The target is a putative RNA-binding protein from Pseudomonadota that contains a KH domain and may be a ribosomal protein. The binder, an antibody Fv, covers a largely helical site bordered by a strand and loops.

Target sequence: MDTSLKQSLKAKAHHLKPVVLMGAKGLTLPVIEETNVALLAHELIKVKINGIEKSERQIIAIELCKQLHAELIQLIGNTAIIYRENVTD

Starting design: VH: QVQLVQSGAEVKKPGSSVKVSCKASGYTLNLYGLSWVRQAPGQGLEYLGYIFLLAGLINYNDKFKGRVTITADKSTSTAYMELSSLRSEDTAVYYCARLGVVNTRLDKAVWGQGTMVTVSS VL: DVVMTQSPLSLPVTLGQPASISCRSSQSLVDSSGDSFLYWFQQRPGQSPRRLIYKASNRDSGVPDRFSGSGSGTDFTLKISRVEAEDVGVYYCMQKVEDFRTFGQGTKLEIK

Predicted complex (target, then binder):
Amino acid sequence: MDTSLKQSLKAKAHHLKPVVLMGAKGLTLPVIEETNVALLAHELIKVKINGIEKSERQIIAIELCKQLHAELIQLIGNTAIIYRENVTD
Amino acid sequence: QVQLVQSGAEVKKPGSSVKVSCKASGYTLNLYGLSWVRQAPGQGLEYLGYIFLLAGLINYNDKFKGRVTITADKSTSTAYMELSSLRSEDTAVYYCARLGVVNTRLDKAVWGQGTMVTVSS
Amino acid sequence: DVVMTQSPLSLPVTLGQPASISCRSSQSLVDSSGDSFLYWFQQRPGQSPRRLIYKASNRDSGVPDRFSGSGSGTDFTLKISRVEAEDVGVYYCMQKVEDFRTFGQGTKLEIK
């Protein structure tokens, strides 16, 4: 991802509210499905990761993005900012 | 607009296999999860399994694990469910469906019209 | 497995009167930090099922406001405030909290 684009997305994300809430069960099929739908609707979203150890949050955020072919823009505390551009055709 | 259209009714003998197709139109098949559900005559709905190609996920109901194979072909926008070693109790209407998670313009629940599979001697 | 139990299984109702359908799960359906992954479907005679309610209490687009869902955790209710003739059919609850889904047995709503 271009560094200029990543910085732009970080700035844009600052005012967003989380739209996906991940609980202590972590990366489950419902979480993956809900995140996918949110990415299709908004491209840039916040995912809140609750009930997970700090060291584990990075691993889970990376795996979520890998499964959905999304980019992890930033992980701040328990909030992952992720991006996936919608491609027409 | 968004549609799931299934293959026609089938009559099968015990011990054989059936492969039901489900053609998606109005959306990109691999971008959403697709479930398979069956309904025996006069009975309730029974979940068979799920495919979500984008995420590389395929899950089966343990009751049917080993007999059900779910696949999808992005190039033809068609998903398939194959049930092997058929028994008389497998007689049912088989549905493909996007069950959805929330109600957004992009995450609408959609069901196919159903495919009657009859297993008889 | 998450077992979904509906009651009643048969529900004769007079036109214009309320109807209430219960659904209980063997495990909590809360997985996304406060949301209950409980869904209601309607199957009219001779038709494929149609989703009415998502995440326990949210009506789908095009579903009349006489339908409402409530409950959390393990106990859920679908209510129809005033039953109309078009409401005849079988109603199913479904859980989506884990990797596979399970349905309740269904509740057949009939006009008496």
């Amino acid at each position: 991802m271009d560094t200029s684009l990543k910085q732009s997305l970080k700035a844009k994300a600052h005012h967003l509210k989380p739209v996906v809430l991940m609980g202590a069960k972590g990366l489950t099929l419902p979480v993956i499905e809900e995140t996918n739908v949110a990415l299709l609707a908004h491209e840039l979203i916040k995912v809140k990761i609750n009930g997970i150890e700090k060291s584990e949050r990075q691993i889970i955020a990376i795996e979520l993005c890998k499964q959905l072919h999304a980019e992890l823009i930033q992980l701040i505390g328990n909030t992952a900012i992720i991006y996936r551009e919608n491609v027409t055709d | 607009q968004v549609q799931l259209v299934q293959s026609g009714a089938e009559v099968k003998k015990p011990g054989s296999s059936v492969k039901v197709s489900c053609k998606a139109s109005g959306y990109t098949l691999n971008l959403y999860g697709l479930s398979w559900v069956r309904q025996a005559p006069g009975q309730g709905l029974e979940y068979l399994g799920y495919i979500f190609l984008l995420a590389g996920l395929i899950n089966y109901n343990d009751k049917f694990k080993g007999r059900v194979t779910i696949t999808a072909d992005k190039s033809t926008s068609t998903a398939y469910m194959e049930l092997s070693s058929l028994r008389s109790e497998d007689t049912a209407v088989y549905y493909c469906a996007r069950l959805g998670v929330v109600n957004t313009r992009l995450d609408k629940a959609v069901w196919g019209q159903g495919t009657m599979v009859t297993v008889s001697s | 497995d998450v077992v979904m139990t509906q009651s009643p299984l048969s529900l004769p109702v007079t036109l214009g009167q309320p109807a209430s359908i219960s659904c209980r799960s063997s495990q909590s359906l809360v997985d996304s930090s406060g949301d209950s992954f409980l869904y209601w479907f309607q199957q009219r005679p001779g038709q494929s099922p149609r989703r009415l309610i998502y995440k326990a209490s949210n009506r789908d687009s095009g579903v009349p406001d006489r339908f409402s869902g409530s409950g959390s955790g393990t106990d859920f209710t679908l209510k129809i405030s005033r039953v109309e003739a078009e409401d005849v059919g079988v109603y199913y609850c479904m859980q989506k909290v884990e990797d596979f889904r399970t349905f309740g047995q269904g509740t057949k709503l009939e006009i008496k």

All structures and binding effects described here are computed, and none is measured. Binder residues are marked HC (heavy chain) or LC (light chain), and unmarked residues belong to the target. Numbering is sequential along each chain.

The first trial combines HC L54G/LC V97M. HC Leu54, in CDR-H2, rests against target His69 and shares a backbone hydrogen bond with it, while LC Val97 grazes Lys25 and Pro30. Taken as a pair, the changes are predicted to disfavor binding, and the start remains the working design. The variant cannot be placed reliably on the target, so its contacts are unknown. Glycine may both remove packing and loosen the loop, but the methionine could also contribute.

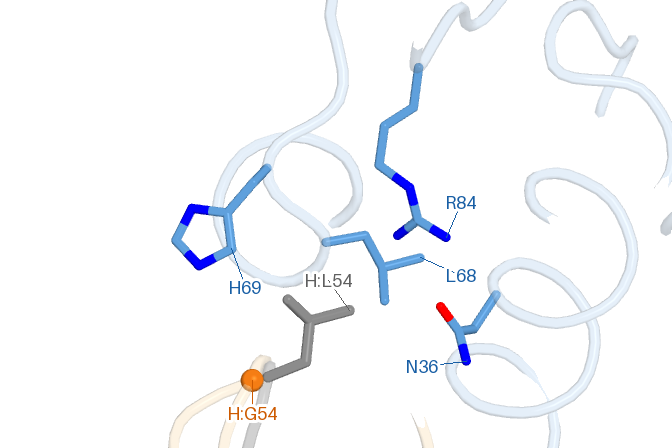
HC L54G beside target Asn36, Leu68, His69 and Arg84, with the old side chain in gray, the new residue in orange and the target residues in blue. Here and below, any dashes link polar atoms that lie close in one sampled model; a bond that most other predictions lack is treated as absent in the text.

In HC L106G/LC D99G, the original CDR-H3 leucine contacts target Leu40 and Ala41, and the aspartate brushes Leu29. Per the calculation, the pair appears to be neutral, and it is not kept. HC Gly106 makes no stable contact, but HC Leu31 now reaches Leu40, which may compensate. LC Gly99 still brushes Leu29.

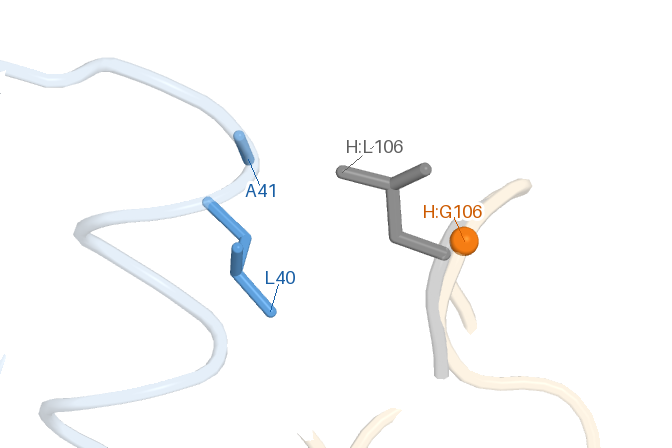
HC L106G with target Leu40 and Ala41.

HC L57I/L106H replaces that same CDR-H3 leucine along with a CDR-H2 leucine that lies against target Ile32. The variant is expected to gain affinity and becomes the working design. HC Ile57 contacts Leu29 instead, while HC His106 keeps Leu40 and Ala41. The β-branched isoleucine or the flat histidine ring may fit these nonpolar helical patches better, although their effects are not separated.

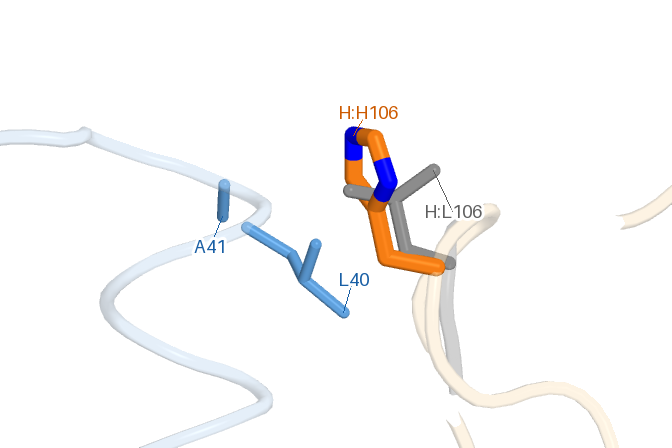
HC L106H with target Leu40 and Ala41.

Next is HC L31P/I57L. HC Leu31 has a backbone hydrogen bond with target Asn36, and HC Ile57 contacts Leu29. Next to the working design, the variant is predicted to bind worse and is dropped. HC Pro31 retains the bond, HC Leu57 returns to Ile32, and LC Asp99 engages Leu29. The cost could come from proline constraining CDR-H1, from losing the isoleucine, or both.

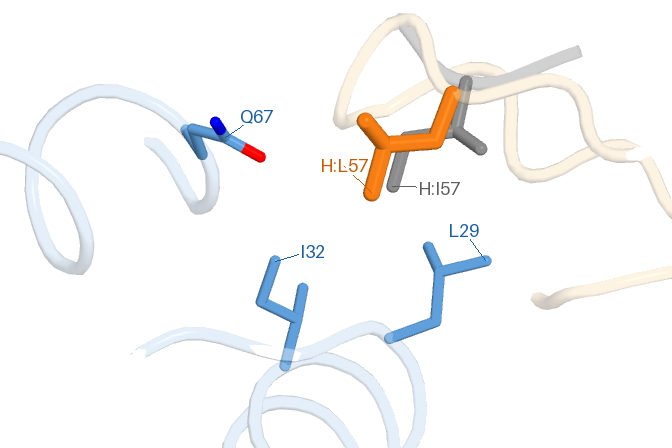
HC I57L with target Leu29, Ile32 and Gln67.

HC L54Q/V101N puts amides in place of the leucine on target His69 and the valine on Glu33. When the pair is introduced, modelled binding is weakened, and the working design stands. HC Gln54 preserves both kinds of contact with His69, and HC Asn101 shifts to Glu34. Polar groups may pay more to shed water here than they recover through contact.

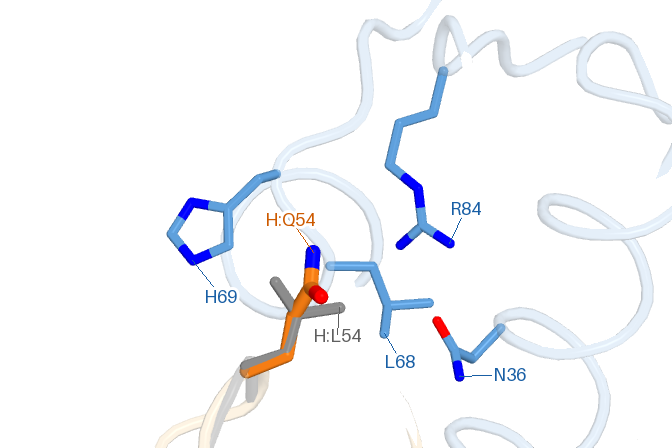
HC L54Q with target Asn36, Leu68, His69 and Arg84.

HC L31N/D107T alters the leucine bonded through the backbone to target Asn36 and the aspartate lying against Val37. Once these changes are made, the predicted interaction weakens, and neither is kept. Both contacts survive and HC Asn31 adds Leu40, but HC His106 loses Leu40 and Ala41. A shift of CDR-H3 away from that patch is a plausible cause.

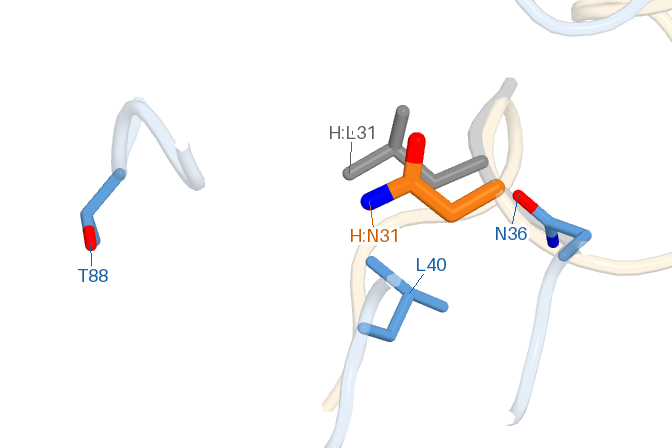
HC L31N with target Asn36, Leu40 and Thr88.

HC V101N/LC E98I replaces the valine on target Glu33 and a glutamate that forms a salt bridge with Lys25. Taken together, the changes appear binding-neutral in the model and are not adopted. HC Asn101 contacts Glu34 and hydrogen-bonds to the Pro30 backbone, while LC Ile98 loses the bridge and only skims Pro30. The new bond may offset that loss. Tolerance of HC Asn101 here also points tentatively to HC L54Q as the earlier liability.

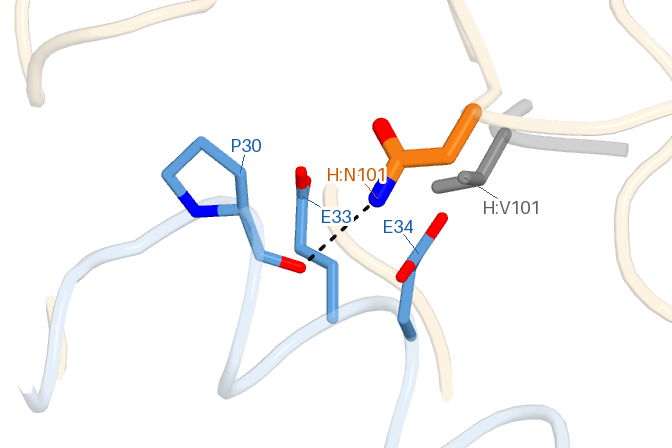
HC V101N with target Pro30, Glu33 and Glu34.

HC T28R changes a CDR-H1 threonine that has no consistent contact with the target. Per the prediction, it appears to boost binding, and it joins the working design. HC Arg28 forms a salt bridge with Asp89 and a hydrogen bond to the Val87 backbone. The long, positive side chain probably helps by reaching an acidic end of the target that threonine cannot.

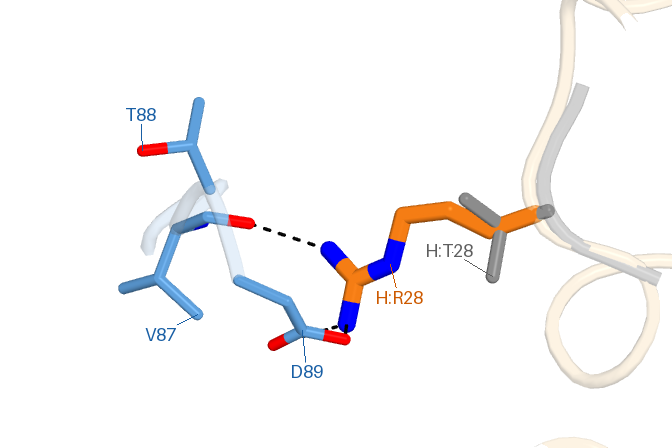
HC T28R with target Val87, Thr88 and Asp89.

In HC L34H/LC S32A, the leucine has no lasting target contact, whereas the serine sits against Gly23 and hydrogen-bonds to its backbone. The variant is expected to gain affinity, and both changes are carried forward. LC Ala32 settles against Leu21, and HC His34 stays out of regular contact. HC Arg28 loses its bond to Val87, and LC Asp31 approaches the like-charged Glu34. A methyl group may suit Leu21, or the histidine may act indirectly, but the contacts do not clearly explain the gain.

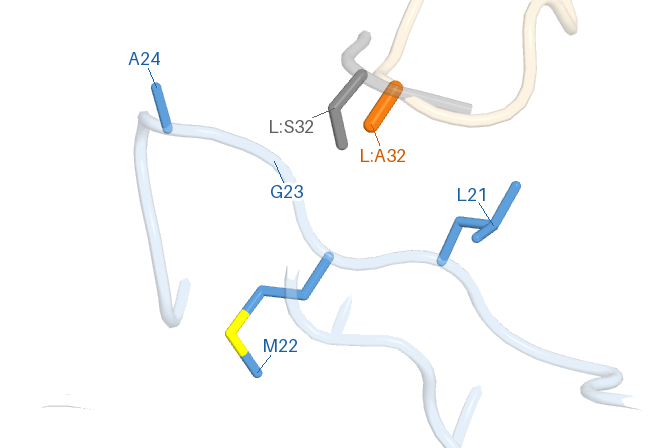
LC S32A with target Leu21, Met22, Gly23 and Ala24.

The next trial is HC F52Y/LC K96R. HC Phe52 nestles among target Ile32, Asn36 and Leu68, and LC Lys96 forms a salt bridge with Glu33. Compared with the working design, the variant is predicted to bind far worse and is set aside. LC Arg96 keeps the bridge. HC Tyr52 hydrogen-bonds to Asn36 but leaves Ile32 and Leu68, while HC Ile57 loses Leu29 and Ile32, and HC Tyr50 loses its packing against Glu33. The added hydroxyl may pull the ring out of its nonpolar seat, though the bulkier arginine could share responsibility.

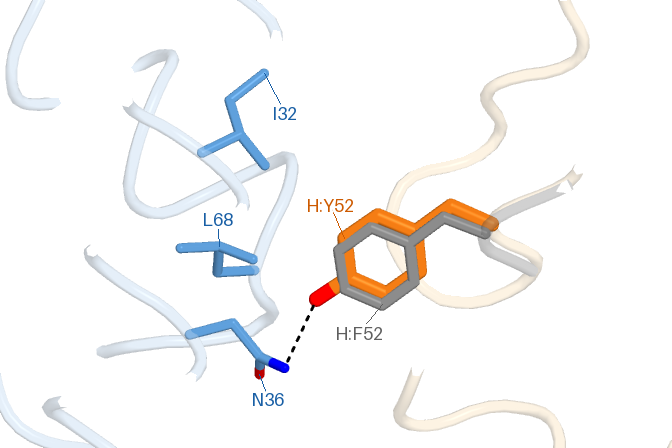
HC F52Y with target Ile32, Asn36 and Leu68.

HC Y50V/LC D99N replaces a tyrosine that covers target Leu29 and Glu33 and hydrogen-bonds to the latter, plus the aspartate at the edge of Leu29. When the pair enters the working design, computed binding is greatly weakened, so it is not retained. HC Val50 keeps only Leu29, and LC Asn99 bonds to that residue's backbone. Other contacts form, including HC Phe52 with Glu33, but they probably cannot replace the tyrosine's ring and hydroxyl.

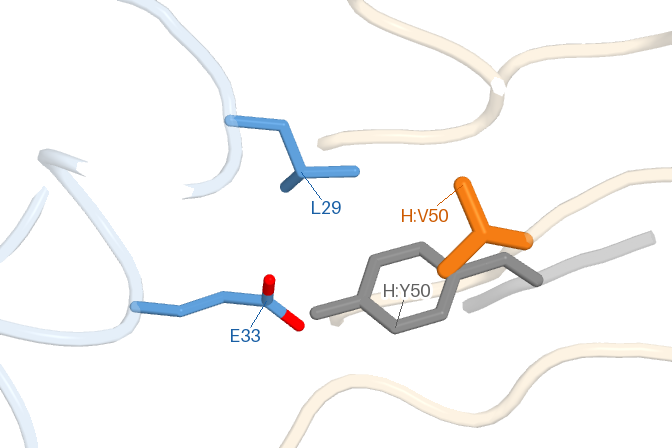
HC Y50V with target Leu29 and Glu33.

In HC I57F/V102L, the isoleucine by this stage spans target Leu29 and Ile32, and the valine lightly meets Val37. Once both are replaced, the modelled interaction weakens, and the working design is unchanged. HC Phe57 holds Leu29 alone, and HC Leu102 remains marginal at Val37. Losing nonpolar contact with Ile32 may outweigh the restored bond between HC Arg28 and Val87.

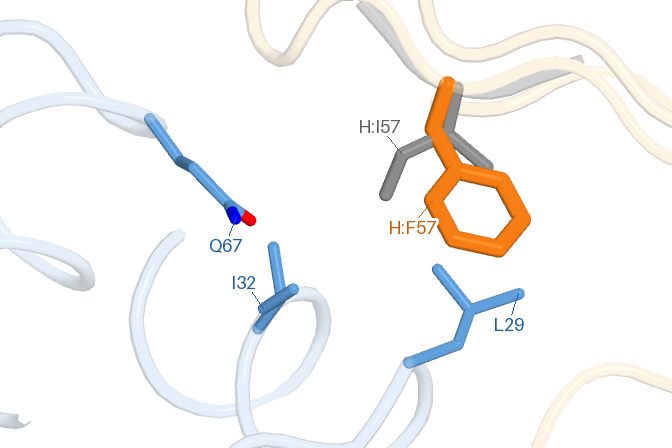
HC I57F with target Leu29, Ile32 and Gln67.

HC I57W changes only that isoleucine on target Leu29 and Ile32. Taken on its own, it is predicted to be binding-neutral and is not adopted. HC Trp57 keeps both contacts, adds target Thr28 and hydrogen-bonds to Gln67. The position thus seems able to hold a large ring, but the broader contact brings no evident advantage.

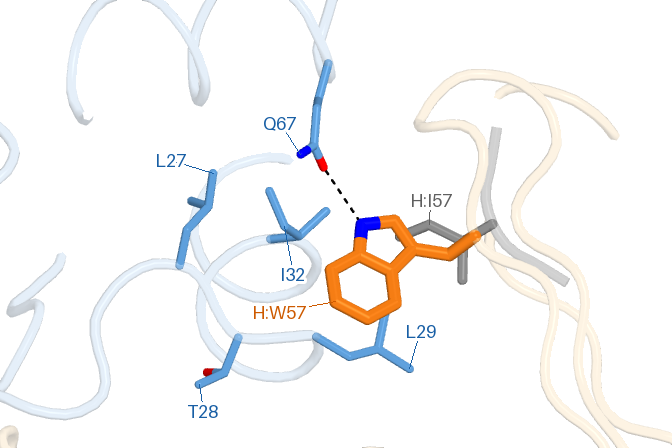
HC I57W with target Leu27, Thr28, Leu29, Ile32 and Gln67.

HC D107R/LC F37W changes the aspartate on target Val37 and a phenylalanine in faint contact with Pro30 and Glu34. Per the calculation, the pair appears to compromise binding severely and is discarded. HC Arg107 still meets Val37, and LC Trp37 lies more fully against Pro30 and Glu34, but HC His106 loses Leu40 and Ala41. The same loss accompanies HC D107T, suggesting that the aspartate helps shape CDR-H3, although neither trial isolates it.

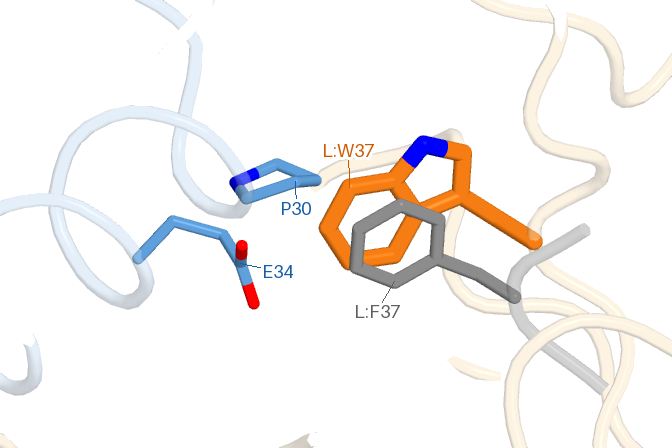
LC F37W with target Pro30 and Glu34.

HC F52V substitutes valine for the ring that contacts target Ile32, Asn36 and Leu68. The variant is expected to lose much of its affinity and is not kept. No dependable bound arrangement emerges. Valine is nonpolar but probably too short to span these residues.

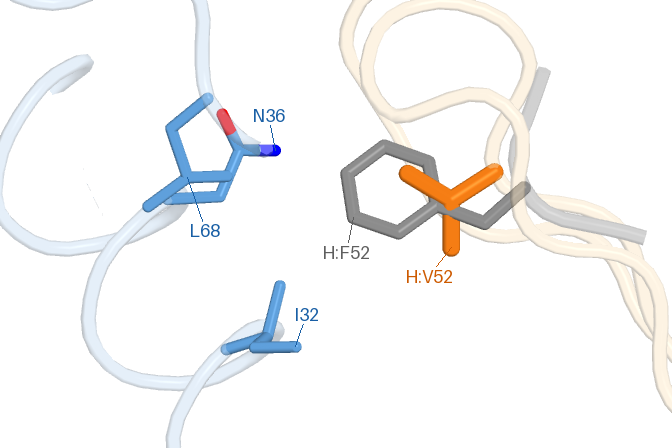
HC F52V with target Ile32, Asn36 and Leu68.

The best design overall carries HC T28R/L34H/L57I/L106H and LC S32A. It is predicted to bind far better than the start, and its interface is modelled with confidence.

Final design: VH: QVQLVQSGAEVKKPGSSVKVSCKASGYRLNLYGHSWVRQAPGQGLEYLGYIFLLAGIINYNDKFKGRVTITADKSTSTAYMELSSLRSEDTAVYYCARLGVVNTRHDKAVWGQGTMVTVSS VL: DVVMTQSPLSLPVTLGQPASISCRSSQSLVDASGDSFLYWFQQRPGQSPRRLIYKASNRDSGVPDRFSGSGSGTDFTLKISRVEAEDVGVYYCMQKVEDFRTFGQGTKLEIK

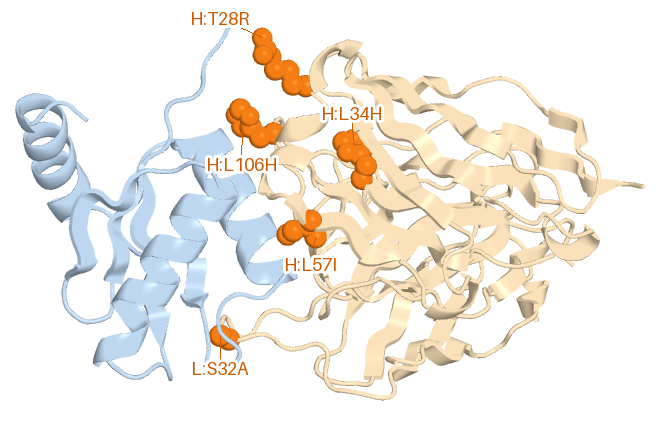
The final complex, with the target in pale blue, the binder in pale orange and the side chains that differ from the start as orange spheres.

The predictions favor a nonpolar CDR-H2 surface: phenylalanine at HC 52 against target Ile32, Asn36 and Leu68, leucine at HC 54 against His69, and isoleucine or tryptophan at HC 57 across Leu29 and Ile32. The target's acidic residues take complementary partners, with HC Tyr50, LC Lys96 and LC Arg101 around Glu33, LC Lys55 at Glu34, and HC Arg28 at Asp89. The favored design also places HC His106 on Leu40 and Ala41, HC Asp107 on Val37, and a small LC Ala32, tested only alongside HC His34, on Leu21.

The clearest change to avoid is shrinking HC Phe52. Paired trials also argue, less directly, against adding a hydroxyl to that ring, shortening HC Tyr50, putting glycine or glutamine at HC 54, placing phenylalanine at HC 57, or replacing HC Leu31 or HC Asp107. Extra contacts alone do not reliably improve predicted binding, especially when existing nonpolar packing is lost.